# Recognizing an acid-rimmed patch on a rhodanese domain

The site on this rhodanese domain-containing protein from saccharomyceta mixes nonpolar side chains with aspartates and glutamates. A binder must cover the former while accommodating carboxylates that are costly to take out of water.

Target sequence: MSSITIATLPRMNRDALSALLLSTSSSPNDVAVVDVRDSDHVGGHIHSSTWVPSSTLDVRMPELIRILKDKPKVVFHCALSQQRGPSAALRYVRERESALGAEESQKQQVYVLEGGFVEWQEKYGKDTRLTEAYAEDIWREY

Starting minibinder, 64 residues: EKEKAEKNVAIFIRAIMAIYKRTGNSEGDKEEAYEIIREEVLDSYPDVYSTEEIEELIKKYAKQ

The two are predicted to dock like this:
């Protein structure tokens, strides 16, 4: 693998992620969601997501690589998924390869959730199987 | 594409302001909320919005 960039990082839309989260019968722990929102980690979060504020990522990266070691798929997101989510995913991919080697690294597919939590909550915020601690009143638009 | 960005930014601004109203209501808390908005929007759309345009978006969508 020559190089991966923010532009070449795979994206996953909210419908694909929801299907993975609901498909527990195929394989438990098939996907992990990493939420890198900072002070804006508000109004709910994707079911079973791991909260790693982007400001803490440099310190917490070794732990994150360890706890996600055997996940076939990992999905990163922030509020809007335009910069912090993609940047976190890129650093994770590069540092995982450095820590575990290329052969082990290619066993895991890493994605960015398109549209971040803002787009996720529009469709799946009220579905308690998919979203935890949803505060509908802060997201509602007339 | 800019229309989609503004839609998502508007939703984000309104959500942050709603939390500010629930947890605090001082001018200091309001300014903290604005700074959260400025940082995320600038980080997310560095080539779409200038700092002046971000202030206009805050003014437009935070008044509710």
């Amino acid at each position: 693998m020559s190089s991966i960039t923010i532009a070449t990082l795979p994206r996953m839309n909210r419908d694909a992620l929801s299907a993975l989260l609901l498909s527990t019968s195929s394989s438990p722990n098939d996907v992990a969601v990493v939420d890198v929102r900072d002070s804006d980690h508000v109004g709910g979060h994707i079911h079973s997501s791991t909260w790693v504020p982007s400001s803490t990522l440099d310190v917490r990266m070794p732990e994150l690589i360890r706890i996600l070691k055997d996940k076939p798929k990992v999905v990163f997101h922030c509020a809007l998924s335009q910069q912090r989510g993609p940047s976190a995913a890129l650093r994770y991919v590069r540092e995982r390869e450095s820590a575990l080697g290329a052969e082990e690294s290619q066993k895991q597919q890493v994605y960015v959730l398109e549209g971040g939590f803002v787009e996720w909550q529009e469709k799946y915020g009220k579905d308690t199987r998919l979203t935890e601690a949803y505060a509908e009143d802060i997201w509602r638009e007339y | 594409e800019k229309e989609k960005a503004e839609k998502n930014v508007a939703i984000f601004i309104r959500a942050i302001m709603a939390i500010y109203k629930r947890t605090g209501n001082s001018e200091g808390d309001k300014e903290e909320a604005y700074e959260i908005i400025r940082e995320e929007v600038l980080d997310s759309y560095p080539d779409v919005y200038s700092t002046e345009e971000i202030e206009e978006l805050i003014k437009k969508y935070a008044k509710q």

The binder's first helix lies across target V118, I138 and W139, while its second meets the region from target A79 to R84. All structures and outcomes here are computed, with no affinity measurements behind them. Each trial applies one or more swaps to the incumbent, the best design so far.

## The polar edges

Trial 1 makes E40F. Binder E40 touches target A79 and L80 and pairs with target R84, although it lies near the like charge of target D40. Predicted affinity falls. The variant has no reliable pose, but losing the salt bridge for a bulky ring is a plausible cause.

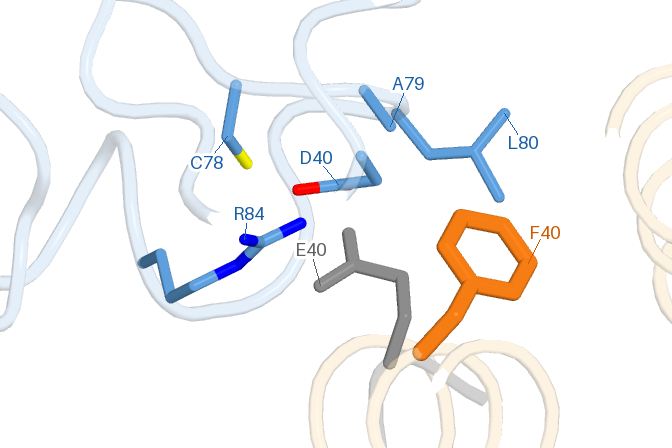
E40F beside target D40, A79, L80 and R84, with the old side chain gray, the new one orange and target residues blue. Throughout, dashed lines are the polar contacts of just the one model drawn; the discussion ignores those that don't recur across predictions.

In trial 2, S44H replaces a serine resting against target L80 and Q82. Predicted affinity falls here too. The binder's placement is uncertain; histidine may be too large for this spot.

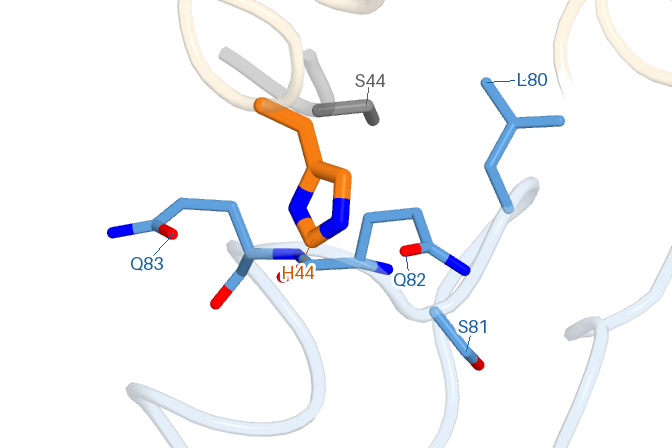
S44H laid onto the earlier design's pose, with target L80, Q82 and Q83.

Trial 3, K4N+K7W, replaces lysines paired with target E119 and E122, respectively. The result is a fall in predicted affinity, with no dependable geometry. Lost charge complementarity probably contributes, though the swaps cannot be judged separately.

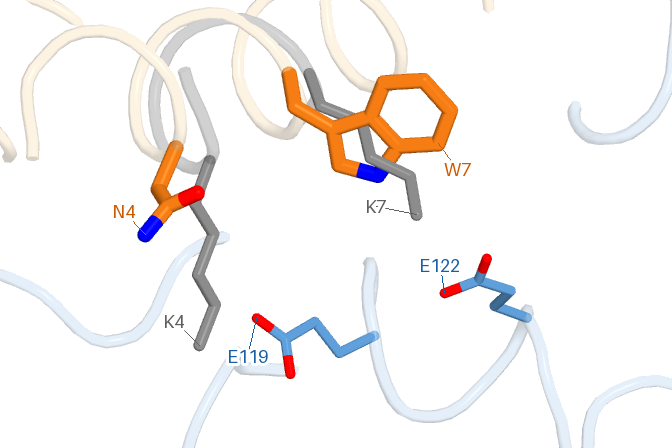
K4N+K7W with target E119 and E122.

Trial 4, R14K+E40N, changes an arginine that grazes target I138 and E141, along with the glutamate paired with target R84. Predicted affinity holds about level, and the starting design stays. Binder K14 remains peripheral, while N40 hydrogen-bonds to target R84. A neutral polar partner may therefore suffice for that arginine.

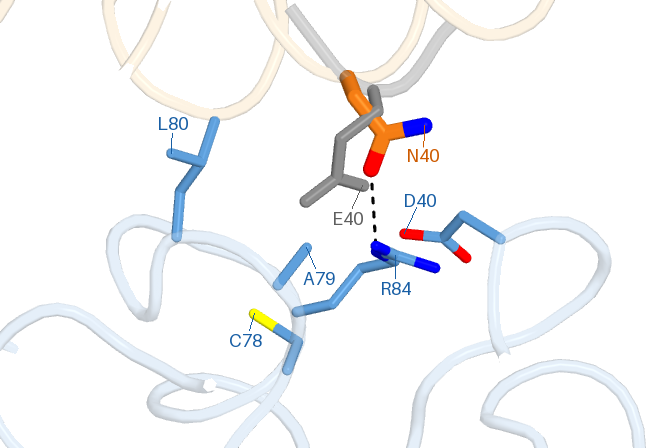
E40N with target D40, A79, L80 and R84.

## Helix 2 away from the target

Trial 5 makes Y34E, at a tyrosine with no lasting target contact. Predicted affinity rises, and Y34E is carried forward. The glutamate also stays clear of the target, and binder S44 loses touch with target L80. These contacts do not explain the gain.

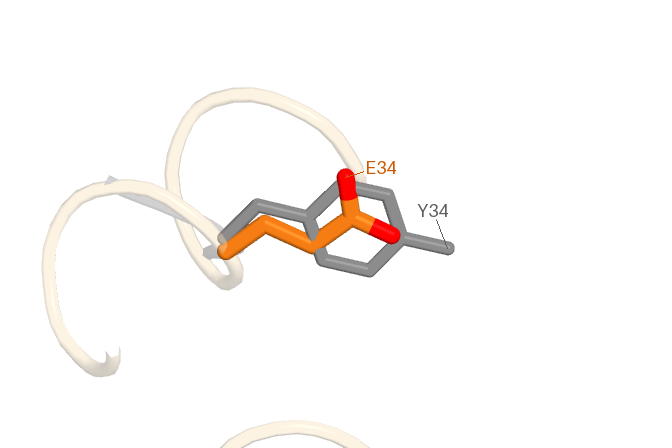
Y34E, with no target residue near enough to draw.

## The middle of helix 1 and its surroundings

Trial 6 is F12L+I19L. In the incumbent, F12 lies against target D40, A79 and V118, and I19 against target V42 and I138. Predicted affinity falls. Binder L12 touches target L80 and V118, L19 keeps only target V42, and binder I16 parts from target D40. Both leucines are nonpolar, so shape is the likelier problem.

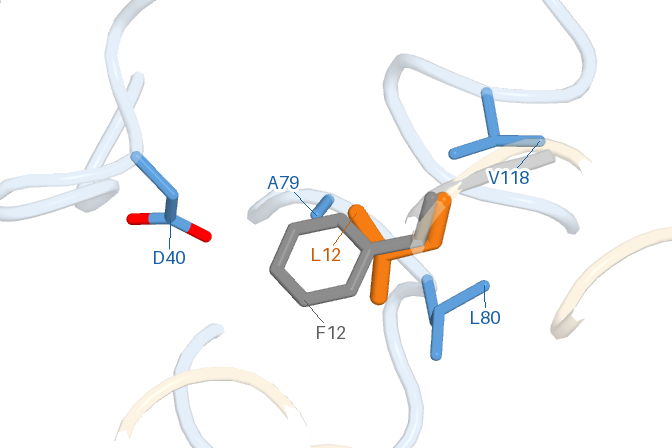
F12L with target D40, A79, L80 and V118.

Trial 7, A15V+R22W, alters an alanine nestled against target I138 and W139 and an arginine paired with target D137. Predicted affinity falls sharply, and no convincing complex emerges. Crowding by the branched valine, loss of the salt bridge, or both could be responsible.

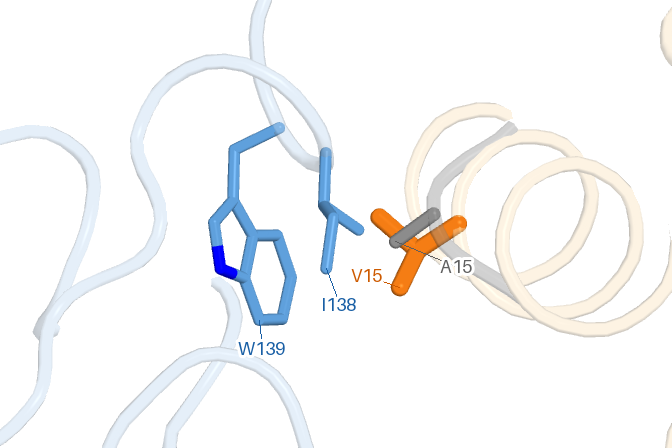
A15V with target I138 and W139.

In trial 8, F12K+R22H replaces the ring over target D40, A79 and V118 and the partner of target D137. A large fall in predicted affinity follows. With the pose unresolved, the reasons are tentative: lysine may be costly to bury, and mostly neutral histidine is a weak substitute in an ion pair.

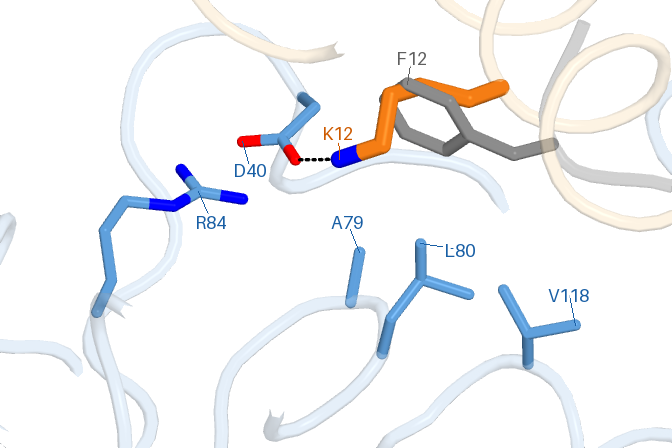
F12K with target D40, A79, L80, R84 and V118.

Trial 9 changes that same ring alone, with F12M. Predicted affinity falls steeply, and the binder cannot be placed with confidence. This isolates binder position 12 and suggests that a flexible nonpolar chain cannot replace the broad, rigid face of phenylalanine.

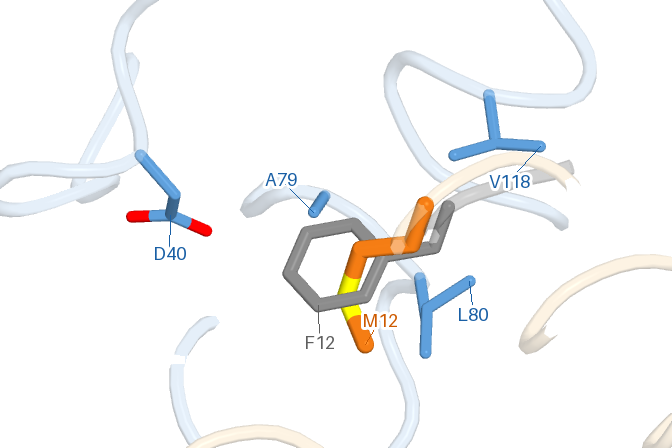
F12M with target D40, A79, L80 and V118.

Trial 10 is I11M+A18Y. Binder I11 spans target V118, E122 and W139, while A18 meets target I138. Together the swaps make predicted affinity fall. Binder Y18 keeps its neighbor and adds a hydrogen bond to target D137, but M11 loses target W139. The added polar contact may not repay the lost packing.

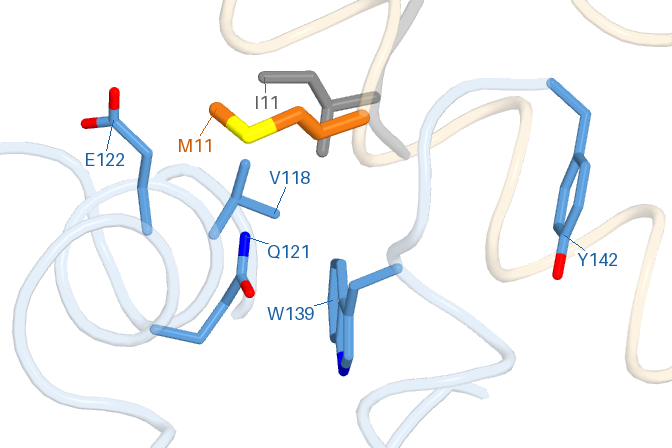
I11M with target V118, E122 and W139.

Trial 11, A15K+S44Y, enlarges the alanine beside target I138 and W139 and the serine beside target Q82. Predicted affinity falls a long way, leaving no trustworthy pose. As in trials 2 and 7, limited room is a reasonable explanation at either position.

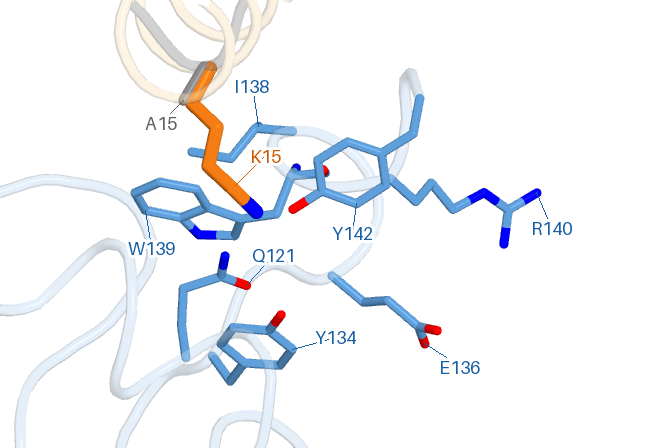
A15K laid onto the earlier design's pose, with target Q121, I138 and W139.

Trial 12 combines F12L+D43L, changing the central ring and an aspartate that touches target Q83. The fall in predicted affinity is large, and the new contacts cannot be assigned. Trial 9 makes the missing ring the main suspect, although D43L may contribute.

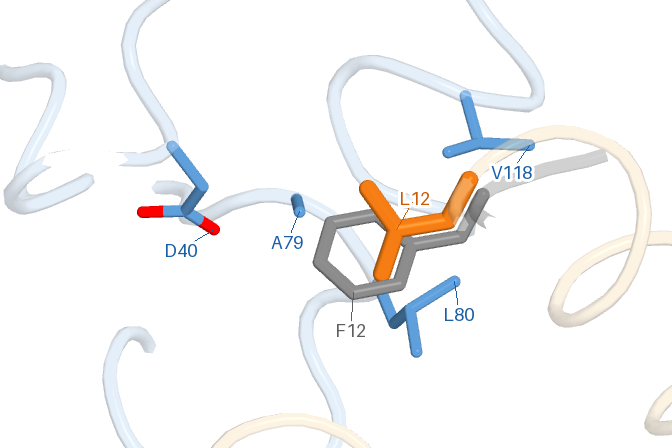
F12L amid target D40, A79, L80 and V118.

## The ends of helix 1 and the face it shares with helix 2

Trial 13 is N8D+I19Y. Binder N8 touches target V118 and hydrogen-bonds to target E119; I19 contacts target V42 and I138. Predicted affinity rises, and both swaps enter the incumbent. Binder D8 rests on target V118 and E119, near the negative charges of target E119 and E122, while Y19 touches only target V42. The contacts offer no clear reason, though the larger ring may cover its neighbor better.

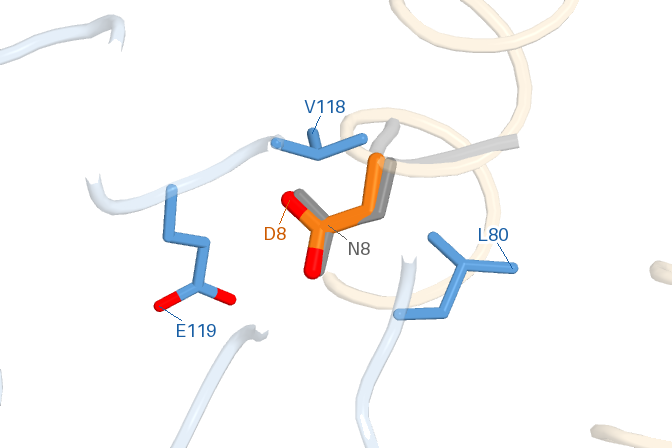
N8D with target L80, V118 and E119.

Trial 14, D8R+I36T, reverses the charge beside target E119 and E122 and replaces an isoleucine that now only brushes target S39 and D40. Predicted affinity falls heavily. Binder R8 forms a salt bridge with target E119, T36 hydrogen-bonds to target S39, and S44 regains target L80. However, binder K4 loses its bridge to target E119, and I11 loses target E122. The arginine may displace an existing partner instead of adding to it.

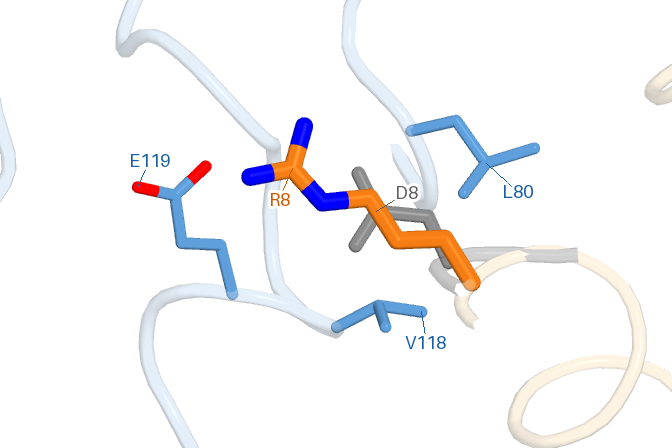
D8R with target L80, V118 and E119.

In trial 15, F12V+S44N changes the ring on target D40, A79 and V118 and the serine on target Q82. Again predicted affinity falls sharply, without a well-defined complex. Valine probably fills too little of the ring's space; the share due to S44N is unknown.

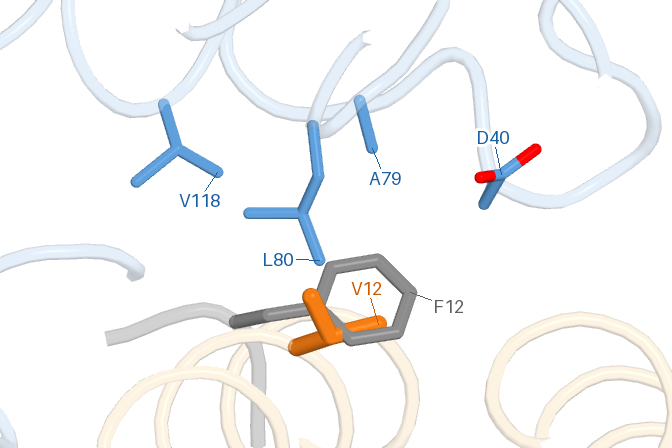
F12V with target D40, A79, L80 and V118.

Trial 16, R22K+D43I, replaces the arginine paired with target D137 and the aspartate against target Q83. This brings a rise in predicted affinity, and both swaps are kept. Binder K22 preserves the salt bridge and also packs against target D137, I43 reaches target Q83 and R84, and Y19 gains target I138. Closer packing with the ion pair intact may explain the joint benefit.

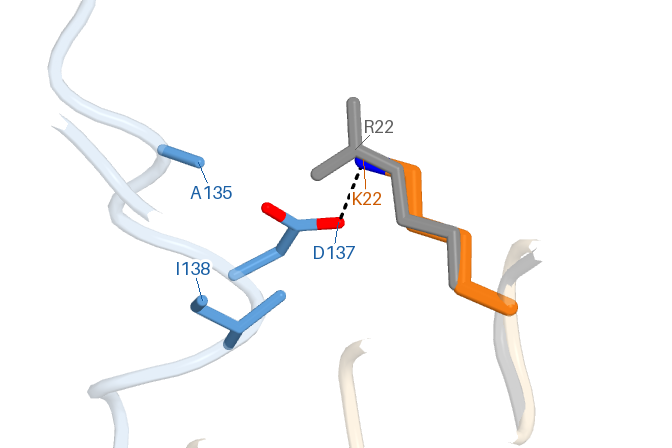
R22K with target A135, D137 and I138.

Trial 17 makes D8N, restoring asparagine where aspartate touches target V118 and E119. Predicted affinity is essentially unchanged, so the incumbent keeps D8. Binder N8 recovers its hydrogen bond to target E119 to no evident advantage. This points to I19Y as the source of the gain in trial 13, although the background has since changed.

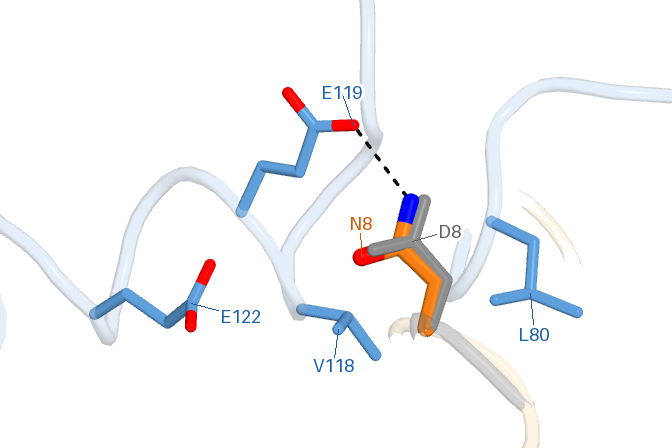
D8N with target L80, V118, E119 and E122.

## The whole interface

The best design is that of trial 16, carrying N8D+I19Y+R22K+Y34E+D43I. Its predicted affinity is far above that of the start, and its interface is modelled with confidence.

Final sequence: EKEKAEKDVAIFIRAIMAYYKKTGNSEGDKEEAEEIIREEVLISYPDVYSTEEIEELIKKYAKQ

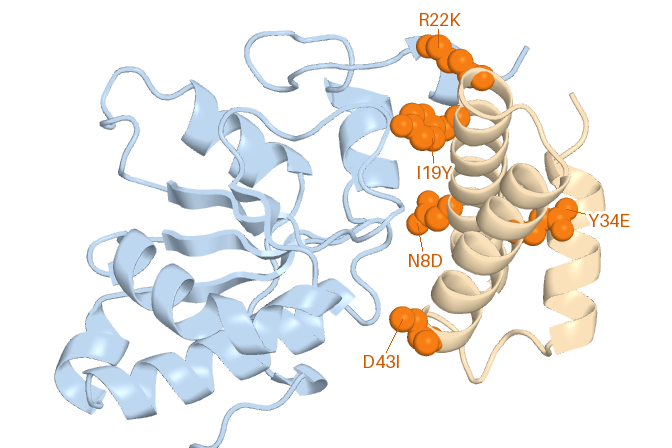
The final complex, with the target pale blue, the binder pale orange and side chains that differ from the start as orange spheres.

The predictions favor a nonpolar stripe along binder helix 1. Its best-supported element is F12, over target D40, A79 and V118: every variant lacking it loses predicted affinity. Paired swaps suggest keeping isoleucine at binder position 11 against target W139, alanine at 15 against target I138 and W139, and tyrosine at 19 over target V42 and I138.

Around that stripe, they favor positive side chains at binder positions 4, 7 and 22, facing target E119, E122 and D137. Binder position 8 accepts aspartate or asparagine. On helix 2, the favored pattern is a polar partner for target R84 at position 40, isoleucine at 43, a small serine at 44 and, for unexplained reasons, glutamate at 34.

The predictions argue against removing the central ring, enlarging binder positions 15 and 44, or gaining a new polar contact at the expense of existing packing and ion pairs.